# A nanobody against a Bacillaceae endonuclease domain

The surface our binder covers is a patchwork of helices, strands and loops, with hydrophobic and acidic side chains lying close together. It belongs to a PD(D/E)XK endonuclease domain-containing protein from Bacillaceae.

Here is the target: MNRYNQFDAVKKVCEILKDCGFEVARVSNPNAESDITITFNDKKANVLVRHLEKDHAYKNSPRTYKIYKVEAFDTYEERNNGLKSIDFVIGYNFNDDCFACIPINEYKDKRSTVIHEKEDTRHEYYNSFIALEEFI

And here is the starting nanobody: QVKLEESGGGLVQAGRSLRLSCAASEHTFKIEKMGWFRQAPGKERESVAVIYSATNNTSYADSVKGRFTISRDNAKKTLYLQMNSLKPEDTAVYYCAARVLLMKGELSWGQGTQVTVSS

Co-folded model of the target and the binder:
Amino acid sequence: MNRYNQFDAVKKVCEILKDCGFEVARVSNPNAESDITITFNDKKANVLVRHLEKDHAYKNSPRTYKIYKVEAFDTYEERNNGLKSIDFVIGYNFNDDCFACIPINEYKDKRSTVIHEKEDTRHEYYNSFIALEEFI
Amino acid sequence: QVKLEESGGGLVQAGRSLRLSCAASEHTFKIEKMGWFRQAPGKERESVAVIYSATNNTSYADSVKGRFTISRDNAKKTLYLQMNSLKPEDTAVYYCAARVLLMKGELSWGQGTQVTVSS
């Protein structure tokens, strides 16, 4: 049984963004590729909301830190369209209560991105809006 | 910039506990995250524990997991580090740090407080 669905993830991400002081609106147009827009100082960012999935790929090599994956697009054609219309992908994990805010350019040659809890080169977007702040 | 002031450091025997505190000043933008870092003599400053404001999520260095607990009292604008089962290798200057939203990634730092763990 799923603990949450896409609607619940979008709602939670909106709550987080509003608590941080961003203006946010759900996209109601069913033909739009984005799930929400973020507005600050007359700049707008188009955002996809996805699950921040815990990665269990290392069954025989246990890790002491959490690794996550955000699969943003089902196909490379969807990725190519998203590269034109999306600014960020935000993934949220209800079990761990954490998120990642990932600039769309991380998807230019892939459909998913790996995020680390550990402070290494894959940590930058973990629980941080640093990429969004640089955009706006 | 938020101003940060640490307290609670000192000399303690191995196996004992200390609690560090960090008071944060008033600031215009919300704090995105706060954390404790430490620097032992001749070593680089390292992250010890971080707490994220939006999600209350926490993260710990491997060397302190299960022994240290970070917490925050939002009403008092105070960050805490409960350090249990202290070891001599925990000896360091401990720094409070905070990242305020819309400050382009810049961390604000306290002055540091010395923790010394004797065997």
């Amino acid at each position: 049984m799923n603990r949450y669905n896409q609607f619940d993830a979008v709602k939670k991400v909106c709550e987080i963004l509003k608590d941080c002081g961003f203006e946010v609106a759900r996209v109601s147009n069913p033909n739009a590729e984005s799930d929400i827009t973020i507005t600050f100082n007359d700049k707008k960012a188009n955002v996809l909301v996805r699950h921040l999935e815990k990665d269990h790929a290392y069954k025989n090599s246990p890790r002491t830190y959490k690794i996550y994956k955000v699969e943003a697009f089902d196909t490379y054609e969807e990725r190519n369209n998203g590269l034109k219309s999306i600014d960020f992908v935000i993934g949220y994990n209800f079990n761990d209560d954490c998120f990642a805010c990932i600039p769309i350019n991380e998807y230019k040659d892939k459909r998913s991105t790996v995020i680390h809890e550990k402070e290494d080169t894959r940590h930058e977007y973990y629980n941080s809006f640093i990429a969004l702040e640089e955009f706006i | 910039q938020v101003k940060l002031e640490e307290s609670g450091g000192g000399l303690v025997q191995a196996g004992r506990s200390l609690r560090l505190s960090c008071a944060a000043s008033e600031h215009t933008f919300k704090i995105e995250k706060m954390g404790w870092f430490r620097q032992a003599p001749g070593k680089e400053r390292e992250s010890v524990a971080v707490i994220y404001s939006a999600t209350n999520n926490t993260s710990y260095a491997d060397s302190v997991k299960g022994r240290f607990t970070i917490s925050r009292d939002n009403a008092k604008k105070t960050l805490y580090l409960q350090m249990n089962s202290l070891k001599p290798e925990d000896t360091a200057v401990y720094y409070c740090a905070a990242r305020v939203l819309l400050m382009k990634g810049e961390l604000s730092w306290g002055q540091g407080t010395q923790v010394t763990v004797s065997s």

Every structure and binding effect we discuss comes from computer modelling, not measurement. Numbering runs sequentially along each chain, without an antibody scheme. Each step modifies the current lead, initially this starting design.

## CDR2 and the neighboring loops

We begin with Y to E at position 52, and the predicted association is disfavored relative to the current lead. The binder's tyrosine rests against target Y126 and N127. The variant cannot be placed reliably, but glutamate plausibly suffers from losing the ring and bringing charge to an acidic region.

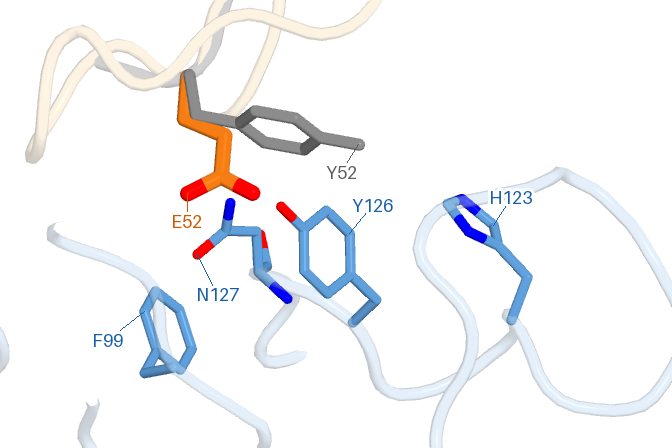
Y to E at position 52, overlaid on the earlier pose near target Y126 and N127, with the old side chain gray, the new one orange and target residues blue. Each close-up shows one of several predicted models, with close polar atoms joined by dashes; the text goes by what most predictions agree on, which may be fewer bonds.

Under Y to N at position 52, T to A at 55 and L to T at 102, predicted binding is impaired. Each shrinks a contacting side chain: binder Y52 lies on target Y126, T55 on target D97 and F99, and L102 on target F40 and E133. The new pose is uncertain, and we cannot apportion blame.

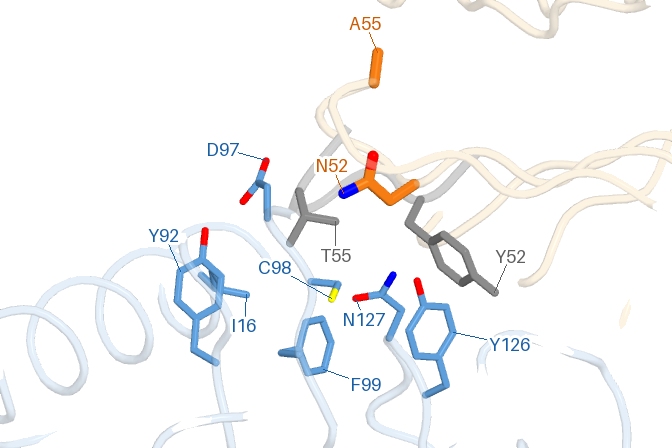
T to A at position 55 and Y to N at 52, overlaid on the earlier pose near target D97, F99 and Y126.

The variant with E to D at position 32 and A to K at 54 is a weaker predicted binder, with no dependable pose. Binder E32 hydrogen-bonds to target S128 and the F129 backbone, which aspartate may not reach. Lysine could also crowd target I16 and C20, which the alanine only grazes.

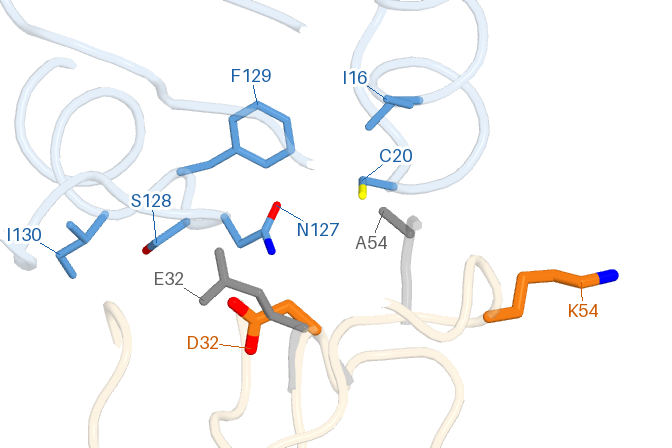
E to D at position 32 and A to K at 54, overlaid on the earlier pose near target I16, C20, S128 and F129.

T to S at position 55, against the current lead: predicted weaker. The threonine hydrogen-bonds to the backbone of target D97 and leans on D97 and F99. Serine keeps the hydroxyl, so the missing methyl may matter, though the pose is unresolved.

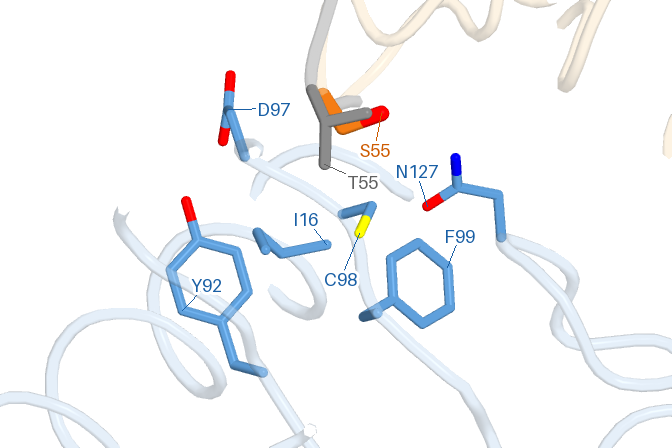
T to S at position 55, overlaid on the earlier pose near target D97 and F99.

## CDR3 and the helical face

Here's what K to S at position 104 does: it lowers predicted affinity. The lysine only brushes target I130 and E133, and the variant has no clear pose, so contacts explain little. Perhaps positive charge helps near that glutamate.

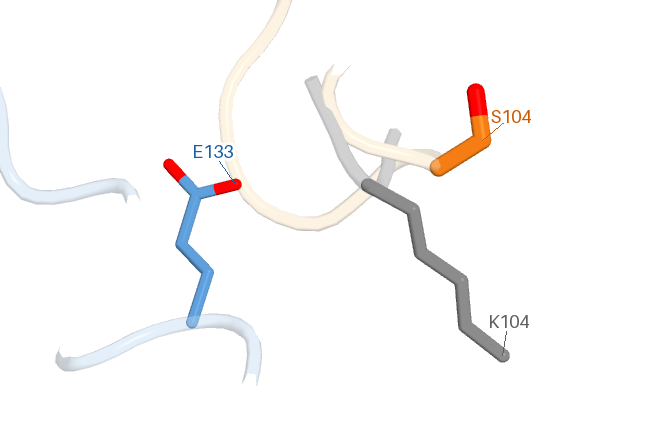
K to S at position 104, beside target E133.

With S to G at position 59, R to S at 99 and G to F at 105, the modelled association is disfavored and the placement uncertain. Binder S59 touches target E117, while G105 skims target I130 and E133. Removing binder R99, which lies on I130 and salt-bridges E133, is one possible cause.

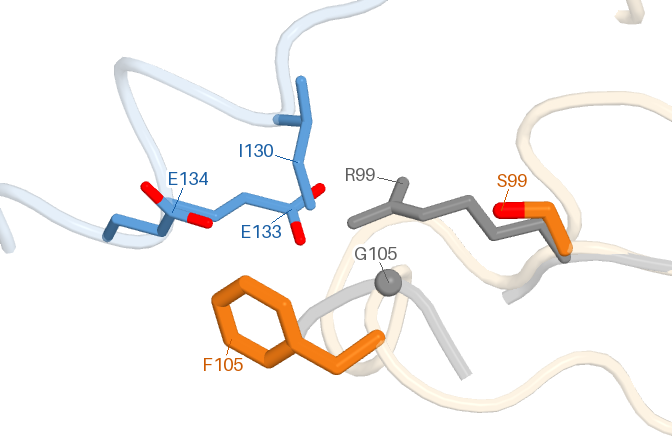
G to F at position 105 and R to S at 99, overlaid on the earlier pose near target I130 and E133.

Under N to L at position 57 and L to H at 101, computed binding is impaired, with no trustworthy pose. Leucine cannot reproduce the asparagine's hydrogen bonds to target Y126 and the D96 backbone. Histidine brings polarity where binder L101 meets target C20 and F129. Either could hurt, and we still hold the starting design.

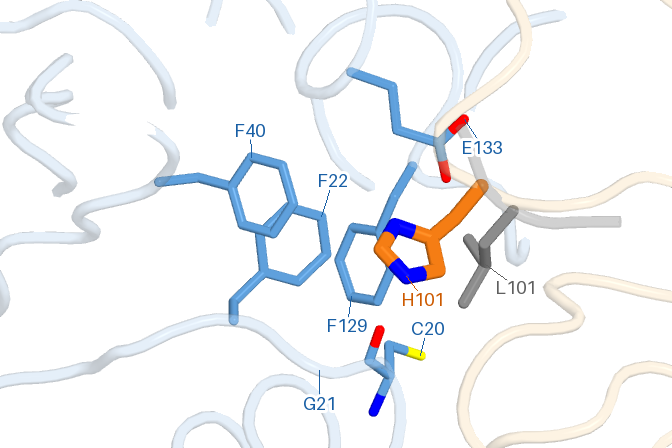
L to H at position 101, near target C20, F22 and F129.

## Around CDR2 and the target's strands

The variant with V to S at position 50 is a stronger predicted binder and becomes the current lead. The valine hardly reaches target E119, and serine has no lasting contact, so the effect looks indirect. Nearby, binder Y52 shifts from target Y126 to F99, T55 from target F99 to I16, and N57 meets target C98.

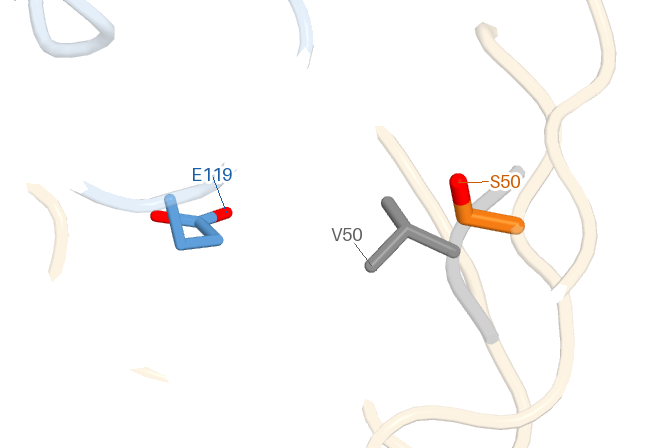
V to S at position 50, near target E119.

T to V at position 55, L to F at 101 and E to K at 106, against the current lead: predicted stronger, so all carry forward. Valine gives up the hydrogen bond to target D97 but nestles against D97, C98 and F99. Phenylalanine covers target C20 and F129, where leucine touched C20 and E133. Binder K106 stays clear of the target, while R99 gains salt bridges to target E119 and E124. This step alone cannot divide the credit.

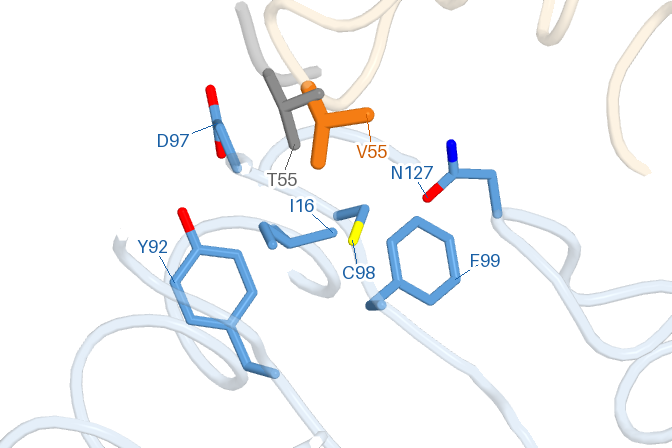
T to V at position 55, near target D97, C98 and F99.

Here's what N to G at position 56 does: it sharply lowers predicted affinity and leaves the pose undefined. Binder N56 hydrogen-bonds to target D97 through its backbone. Glycine has that backbone too, so I suspect its flexibility unsettles the loop.

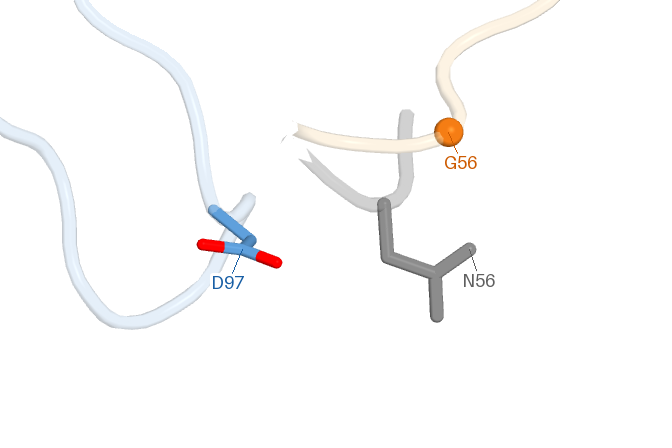
N to G at position 56, beside target D97.

For the binder carrying V to T at position 55, the predicted association is strongly disfavored, with no reliable pose. This reversal isolates the valine, which sits on target D97, C98 and F99. Threonine has nearly the same shape, suggesting that a methyl suits this spot better than a hydroxyl.

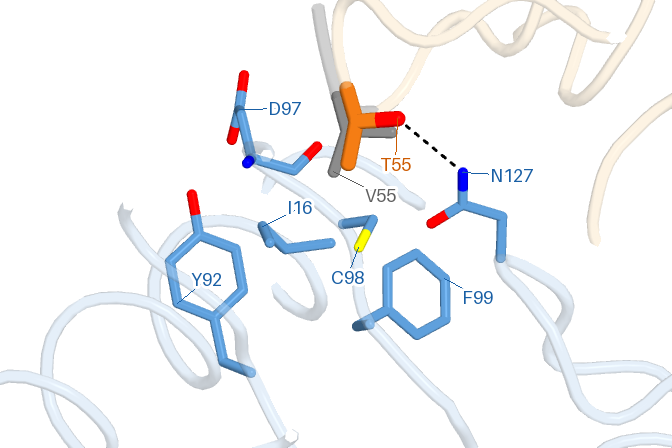
V to T at position 55, near target D97, C98 and F99.

## CDR1 and its surroundings

Under K to F at position 30, predicted binding is greatly improved, and we keep the change. The lysine forms a salt bridge and a hydrogen bond with target D19. Phenylalanine instead settles against target C20, F22 and F129. Burying this hydrophobic patch probably outweighs an ion pair that competes with water.

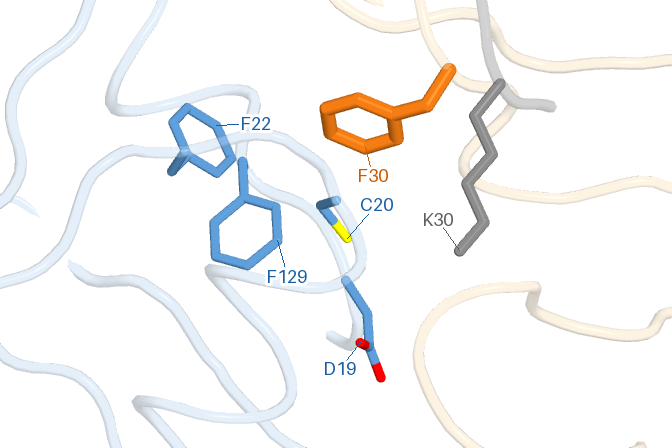
K to F at position 30, near target D19, C20, F22 and F129.

The variant with S to V at position 50 and S to F at 53 is a stronger predicted binder and takes over as the current lead. Neither new side chain holds a target contact, though binder A54 now meets target F99. The cause is unclear, but serine at 50 is evidently dispensable here.

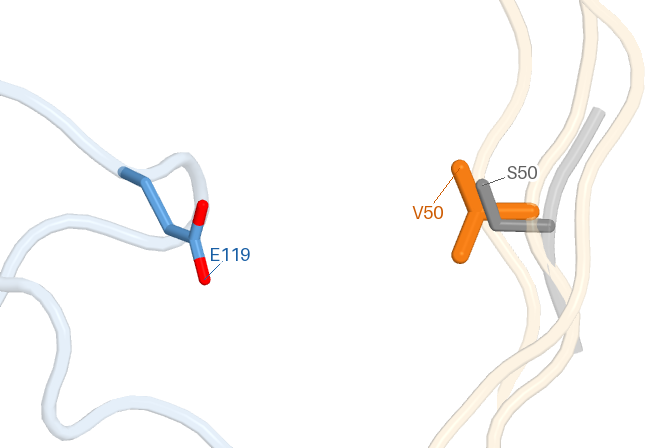
S to V at position 50, near target E119.

E to V at position 32, against the current lead: predicted weaker. Glutamate hydrogen-bonds to target S128 and the F129 backbone, whereas valine merely grazes target N127 and S128. Together with the earlier aspartate variant, this suggests a need for both reach and a hydrogen-bond acceptor.

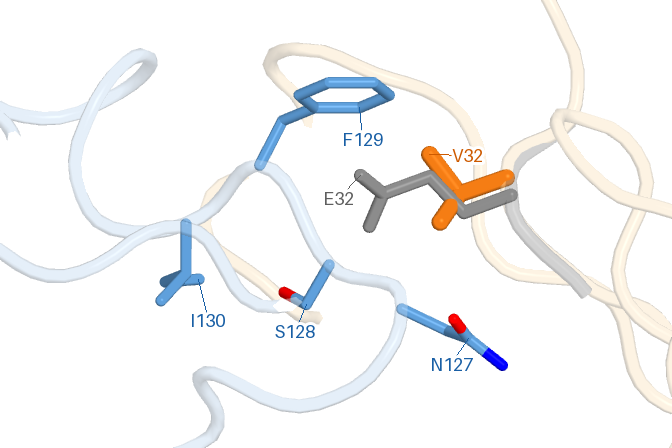
E to V at position 32, near target N127, S128 and F129.

## CDR2 and the acidic residues facing it

Here's what Y to R at position 52, N to Y at 57 and S to F at 59 do: they cut predicted affinity steeply. Binder Y52 lies on target Y126 and N127, N57 bonds to the backbone of target D96, and S59 skims target E117. Lost contacts or added bulk could be responsible, but we have no credible pose to check.

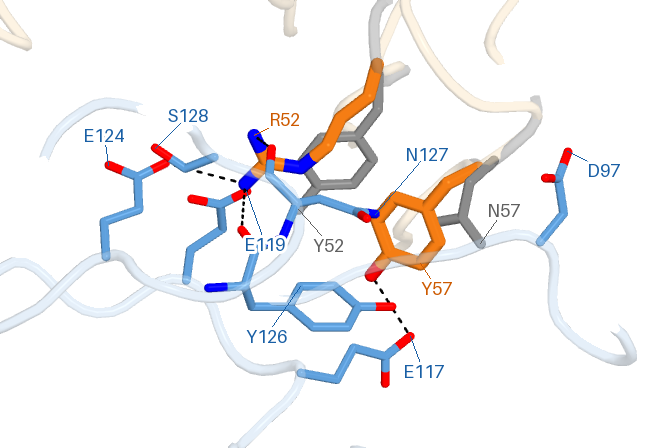
Y to R at position 52 and N to Y at 57, near target D97, E117, Y126 and N127.

With N to V at position 56 and R to I at 99, the computed association is disfavored. Valine retains the backbone bond to target D97, while isoleucine loses the arginine's salt bridge to target E119 and finds nothing else. That loss is the likelier cause, although it is not isolated.

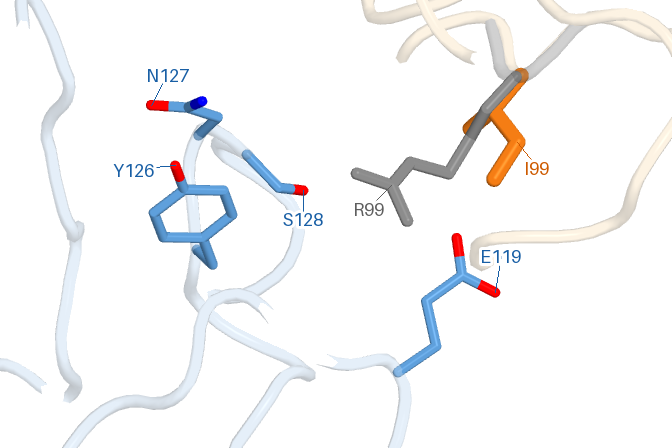
R to I at position 99, near target E119.

Under N to K at position 56, predicted binding is essentially preserved, and the current lead stays. Lysine keeps the same bond to target D97, consistent with a position that works through its backbone.

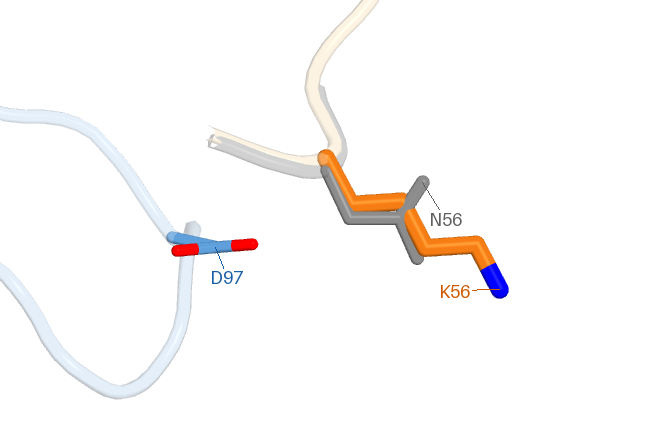
N to K at position 56, beside target D97.

The variant with V to T at position 55, on this newer background, is a weaker predicted binder. Threonine hydrogen-bonds to the backbone of target D97 but loses the valine's contacts with target I16 and C98. Binder A54 also leaves target F99, and N56 loses its bond to D97. Nonpolar packing again appears more valuable than the hydroxyl.

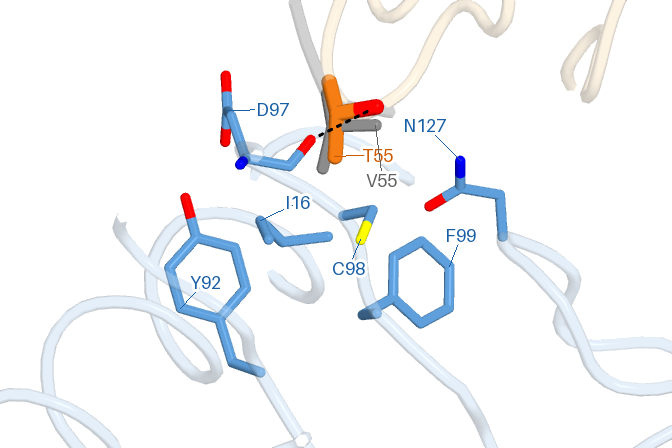
V to T at position 55, near target I16, D97, C98 and F99.

## What this target wants

The best design carries K to F at position 30, S to F at 53, T to V at 55, L to F at 101 and E to K at 106. It has a confidently modelled interface and far stronger predicted binding than the start.

Its sequence is: QVKLEESGGGLVQAGRSLRLSCAASEHTFFIEKMGWFRQAPGKERESVAVIYFAVNNTSYADSVKGRFTISRDNAKKTLYLQMNSLKPEDTAVYYCAARVFLMKGKLSWGQGTQVTVSS

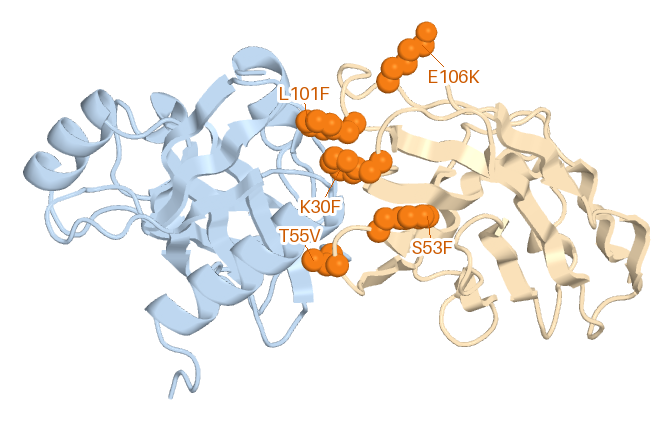
The whole final complex, with the target pale blue, the binder pale orange and side chains that differ from the start as orange spheres.

The predictions favor hydrophobic cover in two places. Binder F30, F101 and L102 share the patch around target C20, F22, F40, F129 and I136, while binder V55 fits against target I16, C98 and F99. Positions 30 and 55 have the clearest support, since single changes test them.

Around these, the predictions favor glutamate at binder position 32 for target S128 and F129, and tyrosine at 52 for target Y126 and N127. With less direct evidence, they support asparagine at 57 for the backbone of target D96, arginine at 99 for target E119, and lysine at 104 near target E133. Binder position 56 accepts asparagine or lysine. What they advise against is glycine at 56, a hydroxyl at 55, a short side chain at 32, or trading the ring at 52 for a charge.